The starting design is a 63-residue minibinder that lays two helices and their connecting loop across a surface made mostly of beta strands. Its target is pyridoxamine 5'-phosphate oxidase from Streptomyces.

Starting binder: GPLDADDPEDRAAMLSWTRYLIEIIDLMMEYVRENGFDNAPEQLESRAQNKAALQRLAEWLAQ

Target: MFQSDGFRALDRQECLRLLAKVPVGRVVYTRQALPAVLPVNFSLDTDSSVLLCTSRDSDLVRAIDGVVVAFEADDFQAGTRAGWSVVITGRAAVVTDPAEHERLLRSGPDSWMPMRDGVFVRIEAGMVSGRELMGLGVRGTASTT

Backbone model:
Amino acid sequence: MFQSDGFRALDRQECLRLLAKVPVGRVVYTRQALPAVLPVNFSLDTDSSVLLCTSRDSDLVRAIDGVVVAFEADDFQAGTRAGWSVVITGRAAVVTDPAEHERLLRSGPDSWMPMRDGVFVRIEAGMVSGRELMGLGVRGTASTT
Amino acid sequence: GPLDADDPEDRAAMLSWTRYLIEIIDLMMEYVRENGFDNAPEQLESRAQNKAALQRLAEWLAQ
């Protein structure tokens, strides 16, 4: 059980800056009426949307295209229980514009799995929530307030 | 290694993660409610079922 001695809510720009520091997050969605969590490589596009690459015929695409999902990433130290977590909530959509698809082939996220005909999925940065965890028992660290 | 629900430390970690997923589902439901999607009723029902399943898991883990 994690319990923070100090909690600070992060604003949108802080959250997006922190997301740029990690290469992997996880999509939280529904699969066959059950909650599902899938680790993914990602990148942020210039509009702060989350981009991921997957197979055109994957179960992920069928489950998330056109619906609201969450994307979560974090980075914290288990020993001090300090770090941050960020959740992006927004609608997921397969990238269908050919010009955008070509751009993402050149500069977008790589897939972990080789595939011949991948697609890109964009998760809009509709709601961005984040918090900084100060950790229990952190010694010698001044709390900011 | 794989988590073992009979190990108290693993059980506590599983419970903490389950509660975090419930928070994330609540964020998704909040966003769906606020934005008037055509498929909002279906999305809300799906997320409510996910939340209920996770709540039962959390209750079991907290015993």

On the binder's first helix, Ile24, Leu27, Met28 and Tyr31 cover a largely nonpolar patch that includes target Val28, Val68, Val87 and Met127, while Tyr20 and Glu23 make polar contacts. The second helix runs past target Val67, Thr30 and Pro35. Every substitution below is in the binder, and the starting design is the first running best. All structures and outcomes here are computed predictions, untested by experiment.

Problem: Is the predicted effect of Tyr20 to Glu with Leu27 to Thr on affinity enhancing, neutral or detrimental?

Solution: Strongly detrimental. Tyr20 hydrogen-bonds to target Glu72, whereas Glu20 finds no lasting partner, and binder Glu23 loses its salt bridge to target Arg131. Thr27 still touches target Met127 but trades target Val87 for Thr89. Charge repulsion and poorer nonpolar coverage may both contribute.

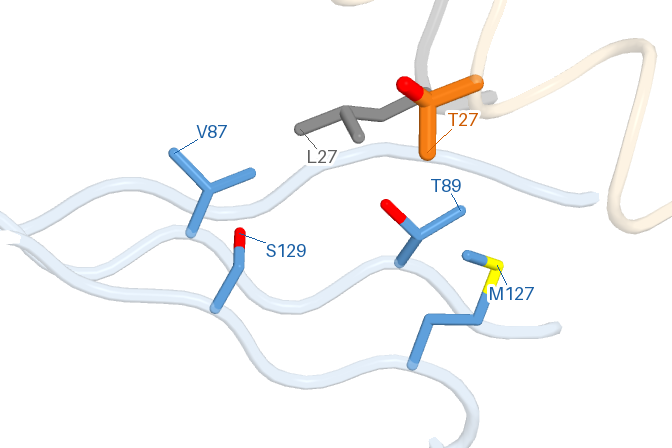
Leu27 to Thr near target Val87, Thr89 and Met127, with the old side chain gray, the new one orange and target residues blue. Throughout, dashed lines are the polar contacts of just the one model drawn; the text counts only contacts that most of the models share.

Problem: Good or bad for predicted binding: Ala53 to Val?

Solution: Good. Ala53, on the second helix, makes no consistent contact, but valine reaches target Pro35. Its extra methyl groups probably cover more of that nonpolar ring. This variant becomes the running best.

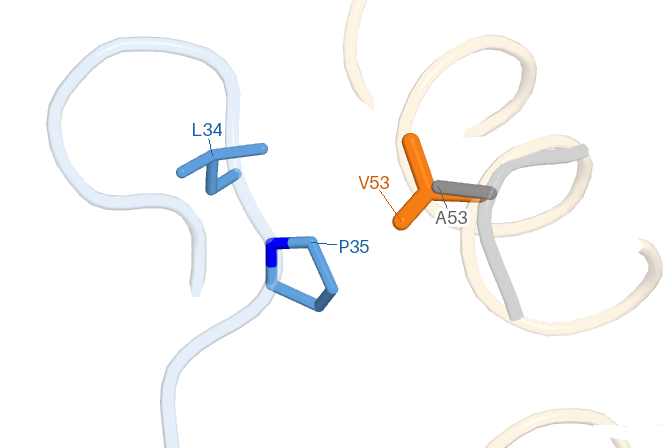
Ala53 to Val beside target Leu34 and Pro35.

Problem: Is the variant with Glu23 to Gln and Arg47 to Tyr predicted to bind more strongly than the running best?

Solution: No, more weakly. Neutral Gln23 only grazes target Arg131, so the salt bridge is gone. Tyr47 keeps arginine's hydrogen bond to the backbone of target Val68 but drops the one to target Thr30. Either loss could be responsible.

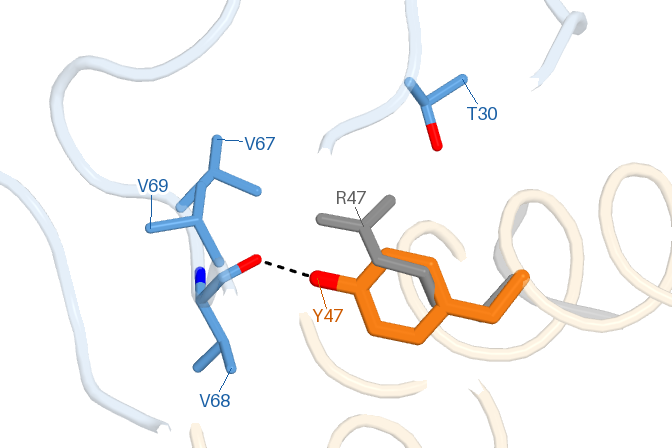
Arg47 to Tyr near target Thr30 and Val68.

Problem: Which way does the computed affinity move with Gln43 to Leu and Leu54 to Asp?

Solution: Sharply downward, and the binder can no longer be placed reliably. Leucine's side chain cannot repeat the hydrogen bond from Gln43 to the backbone of target Val68, and aspartate puts a charge where Leu54 rests against target Pro35. The charge is a plausible culprit, but this round cannot separate the two.

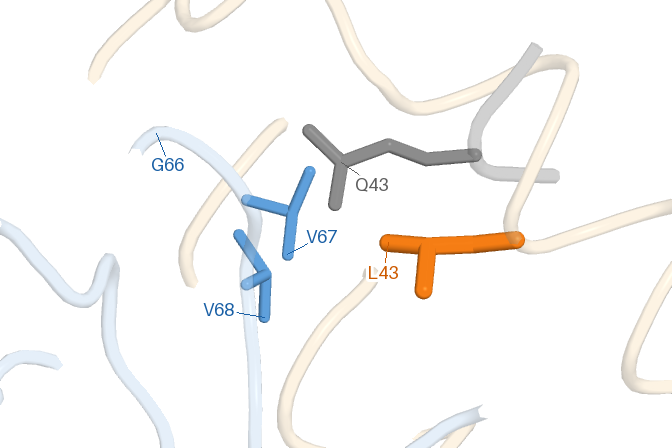
Gln43 to Leu, overlaid on the earlier design's pose, near target Gly66, Val67 and Val68.

Problem: True or false: Met28 to Gln with Gln43 to Met is expected to outperform the running best in binding.

Solution: False, it is expected to fall far short. No dependable arrangement emerges, so only the old contacts offer a clue. Met28 nestles among target Val28, Val68, Val69, Ala70 and Thr89, where burying a polar amide is probably costly. Met43 also removes a hydrogen-bonding amide.

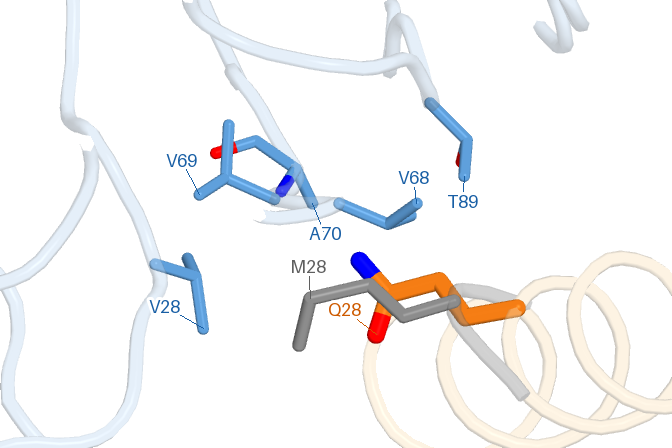
Met28 to Gln among target Val28, Val68, Val69, Ala70 and Thr89.

Problem: What is the predicted binding consequence of Ser16 to Thr with Leu54 to Tyr?

Solution: Decline, and a large one. Position 16 has no lasting contact in either form, and Tyr54 touches target Pro35 as leucine does. The contacts do not explain this result.

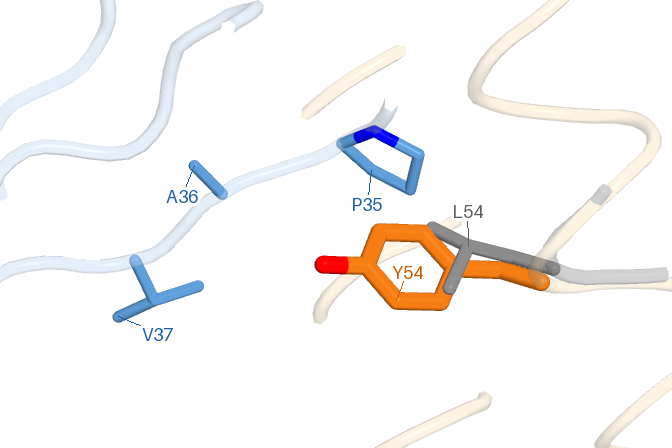
Leu54 to Tyr near target Pro35, Ala36 and Val37.

Problem: Classify the modelled effect of Glu23 to Ala with Met28 to Leu on affinity: enhancing, neutral or detrimental?

Solution: Severely detrimental, leaving the binder's placement uncertain. Alanine cannot form the salt bridge to target Arg131, and branched leucine may fit less well around target Ala70 than flexible methionine does. Their shares of the loss are unknown.

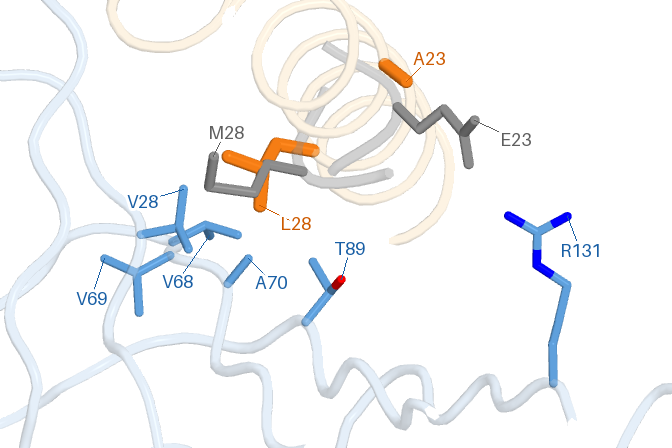
Met28 to Leu and Glu23 to Ala, with target Val28, Ala70, Thr89 and Arg131.

Problem: Is Tyr20 to Phe good or bad for predicted binding?

Solution: Bad. In the running best, Tyr20 lies against target Glu72 and Arg131 and hydrogen-bonds to target Ser85. Phenylalanine keeps only the contact with target Glu72, which binder Ile24 now stops touching. Since only a hydroxyl is removed, that group probably helps seat the ring in this polar region.

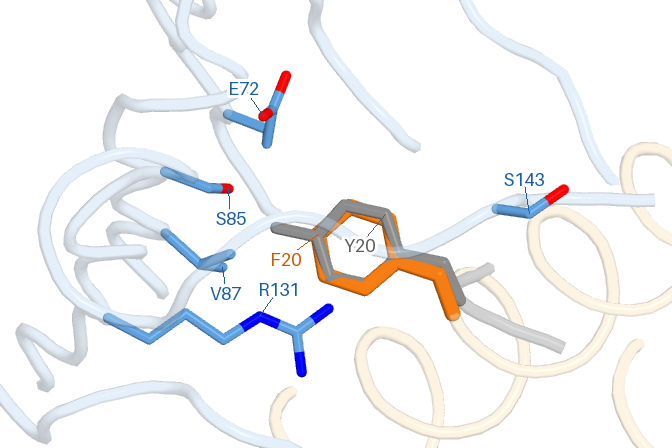
Tyr20 to Phe near target Glu72, Ser85 and Arg131.

Problem: Do Gln43 to Val and Asn50 to Ala make a stronger predicted binder than the running best?

Solution: Yes, stronger. Val43 stays against target Val67 but gives up target Val68. Ala50 loses asparagine's hydrogen bond to target Thr30, still touches target Pro35, and bonds backbone to backbone with target Ala33. Binder Arg47 and Gln49 gain close contact with target Thr30 and Ala33, respectively. Perhaps the smaller side chains let the second helix settle more snugly. Both substitutions join Val53 in the running best.

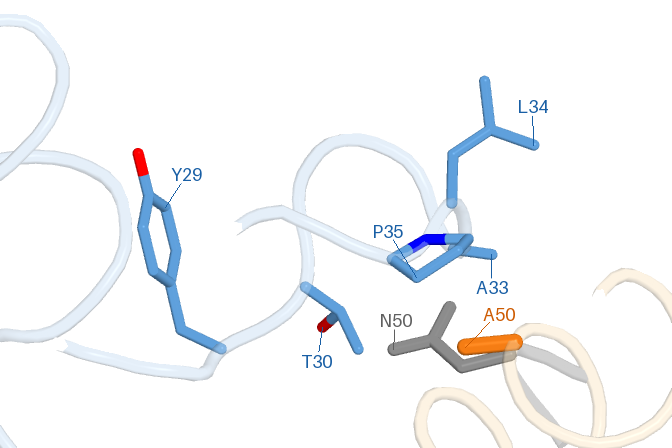
Asn50 to Ala near target Thr30, Ala33 and Pro35.

Problem: In which direction do Tyr20 to Phe and Ser46 to Gly move the expected affinity?

Solution: Downward. Phe20 gains contact with target Val87 but loses hydrogen bonds to target Glu72 and Ser85. Gly46 forfeits serine's bond to target Thr30, and binder Asn39, Arg47 and Ala50 lose hydrogen bonds too. Phe20 is already unfavorable alone, so glycine's own effect is unclear.

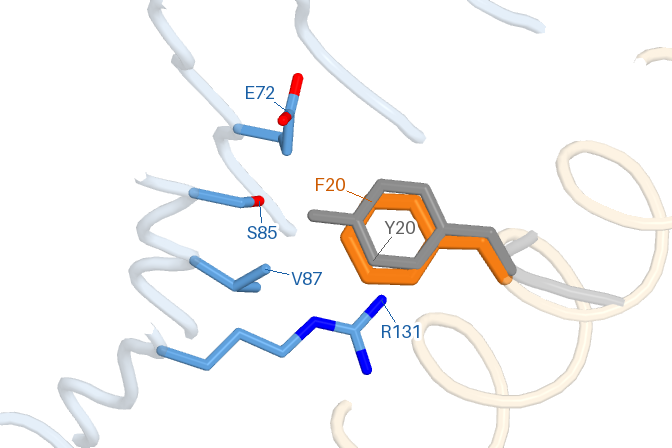
Tyr20 to Phe with target Glu72, Ser85, Val87 and Arg131.

Problem: True or false: the Ala50 to Val variant is predicted to bind better than the running best.

Solution: False, it does far worse and has no trustworthy bound structure. Ala50 sits against target Pro35, with its backbone bonded to that of target Ala33. Asparagine is accommodated here in the starting design, so valine's branching close to the backbone may matter more than its size.

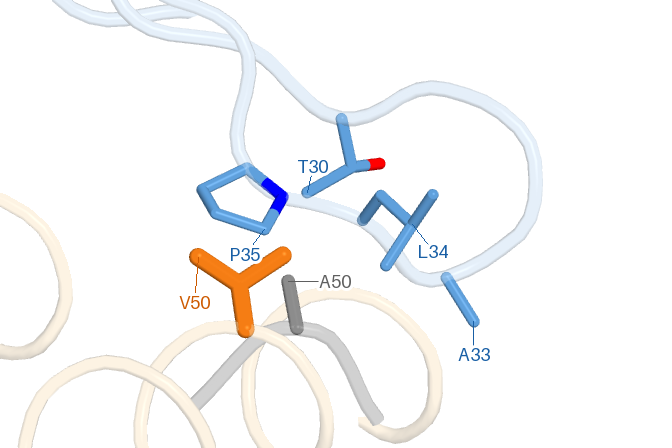
Ala50 to Val beside target Thr30, Ala33, Leu34 and Pro35.

Problem: What word describes the computed binding consequence of Met28 to Tyr?

Solution: Decline, a steep one. The variant finds no well-defined position on the target. A broad, rigid ring probably cannot follow methionine into the space among target Val28, Ala70 and Thr89.

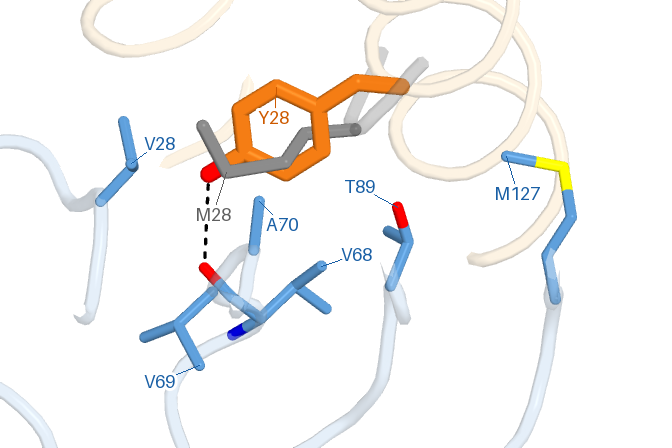
Met28 to Tyr among target Val28, Val68, Ala70 and Thr89.

Problem: Are Leu27 to Ile and Met28 to Leu together enhancing, neutral or detrimental for predicted affinity?

Solution: Highly detrimental, with no reliable complex to inspect. Leu27 normally covers target Val87 and Met127, next to the site that binder Met28 fills. Both replacements are nonpolar and about the same size as the originals, which suggests that this patch is sensitive to shape.

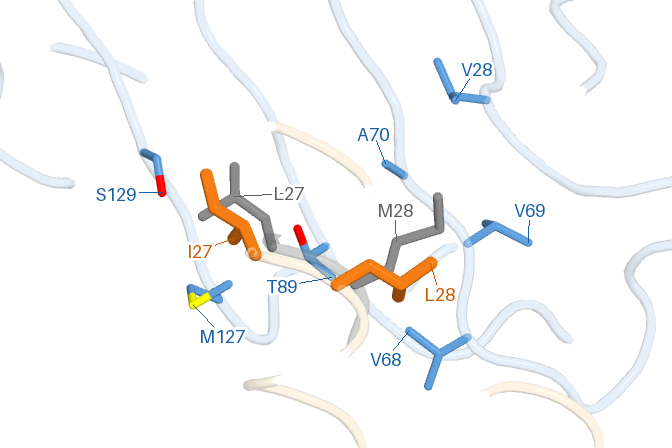
Leu27 to Ile and Met28 to Leu, overlaid on the earlier design's pose, near target Ala70, Thr89 and Met127.

Problem: Good or bad for modelled binding: Met28 to Phe with Val32 to Glu?

Solution: Very bad. Phe28 keeps target Val69 and Ala70 and adds target Tyr29, but loses target Val28, Val68 and Thr89. Glu32 takes valine's place against nonpolar target Val68, and binder Asn39 loses its bond to the backbone of target Gly66. An ill-fitting ring and a poorly placed charge could each hurt.

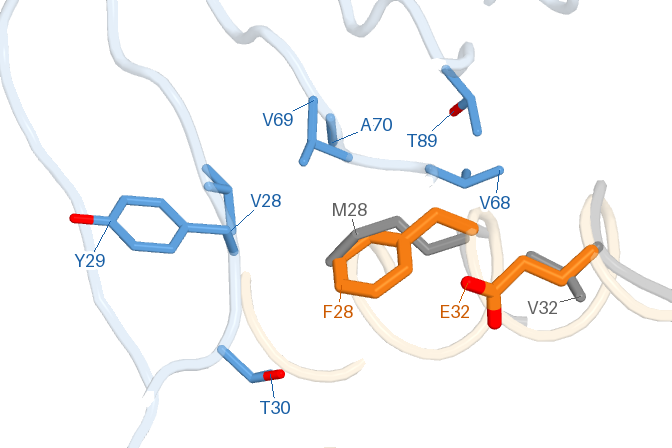
Met28 to Phe and Val32 to Glu near target Tyr29, Val68, Val69 and Ala70.

Problem: Is Met28 to Phe alone expected to give a stronger binder than the running best?

Solution: No, a much weaker one, whose docking is uncertain. The ring is therefore harmful without Glu32. It also lacks tyrosine's hydroxyl, so bulk or shape is the likelier difficulty for both aromatics in methionine's site.

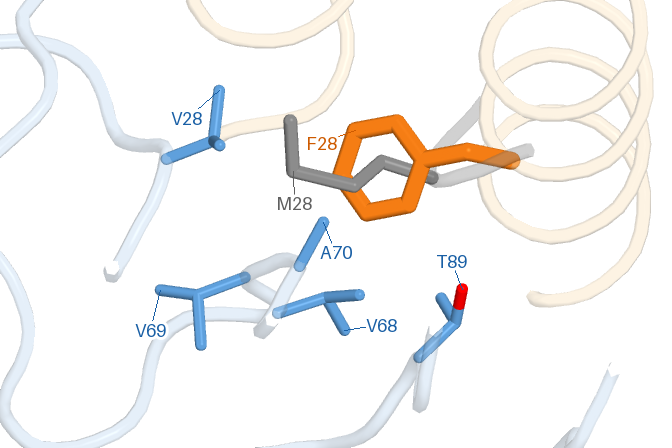
Met28 to Phe among target Val28, Val68, Ala70 and Thr89.

Problem: Where does the predicted affinity go with Leu27 to Lys?

Solution: Far downward. Lysine keeps leucine's contact with target Met127 but loses target Val87, as threonine does in the first round. A flexible, charged side chain seems a poor cover for this nonpolar surface.

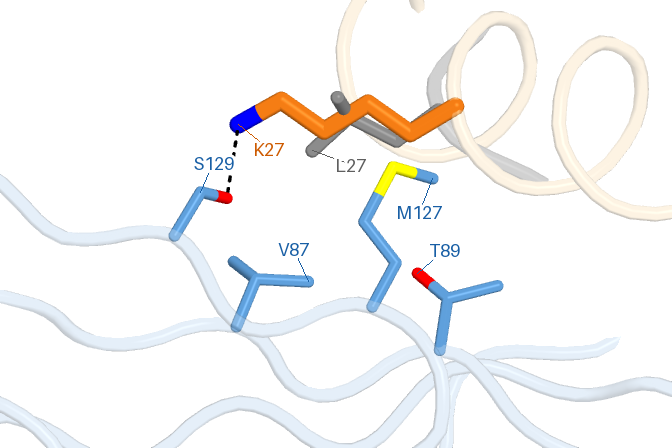
Leu27 to Lys near target Val87 and Met127.

Problem: True or false: Ile24 to Val with Ala50 to Ser would beat the running best in computed binding.

Solution: False, it would trail badly, and its position is unresolved. Valine trims a side chain that touches target Val28, Glu72 and Val87, while serine adds a hydroxyl beside target Pro35. Either small change might spoil a close fit.

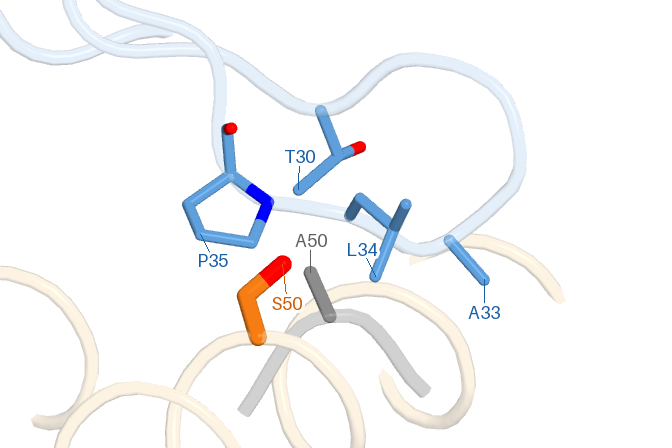
Ala50 to Ser near target Thr30, Ala33 and Pro35.

Problem: What do Ile25 to Tyr and Arg47 to His mean for predicted binding?

Solution: Improvement. Ile25, on the first helix, has no lasting contact, whereas Tyr25 lies against target Val28 and Pro35 and hydrogen-bonds to target Thr30 and the backbone of target Tyr29. His47 preserves arginine's bonds to target Thr30 and the backbone of target Val68. Binder Met28 loses touch with target Val28 and Val68, and binder Ser46 loses its bond to target Thr30, but binder Ala50 gains target Thr30 and Leu34. Tyrosine's new contacts may outweigh those losses, though neither substitution is tested alone. Both are kept.

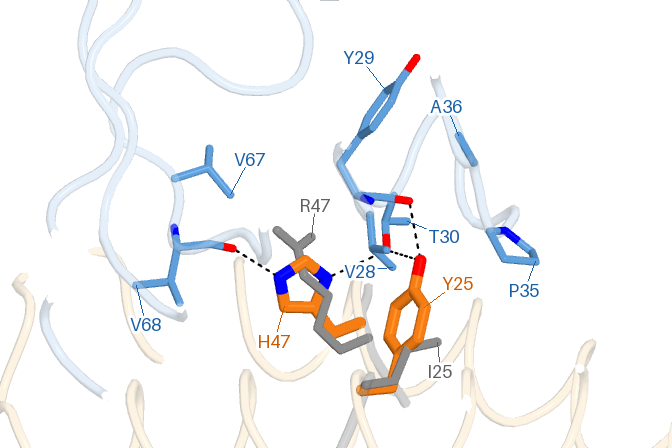
Ile25 to Tyr and Arg47 to His near target Val28, Tyr29, Thr30, Pro35 and Val68.

The best design overall combines Ile25 to Tyr, Gln43 to Val, Arg47 to His, Asn50 to Ala and Ala53 to Val. It is predicted to bind far better than the starting design, and its interface is modelled with confidence.

Final binder: GPLDADDPEDRAAMLSWTRYLIEIYDLMMEYVRENGFDNAPEVLESHAQAKAVLQRLAEWLAQ

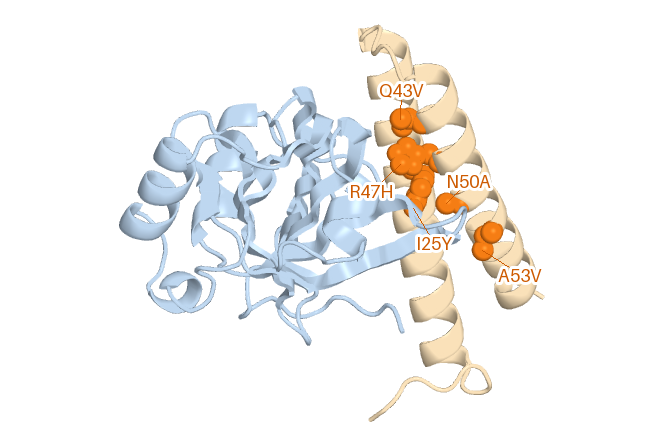
The final complex, with the target pale blue, the binder pale orange and the side chains that differ from the start as orange spheres.

The predictions favor a closely fitted nonpolar core on the binder's first helix: Ile24, Leu27 and Met28, flanked by Tyr31, which makes broad contact but is never varied. Flexible methionine appears especially important, since every variant replacing it fares far worse. Beside this core, the target seems to want a hydroxyl-bearing ring at binder position 20 and probably an acid at 23, facing target Arg131.

Around target Thr30 and Pro35, the favored binder residues are Tyr25 together with hydrogen-bonding His47, a small Ala50 (introduced with Val43 earlier along that helix), and nonpolar Val53 and Leu54. The predictions argue against aromatic rings at 28, lysine at 27, valine at 50 and removal of the Tyr20 hydroxyl. They reward leaving the core residues in place while extending contact around them.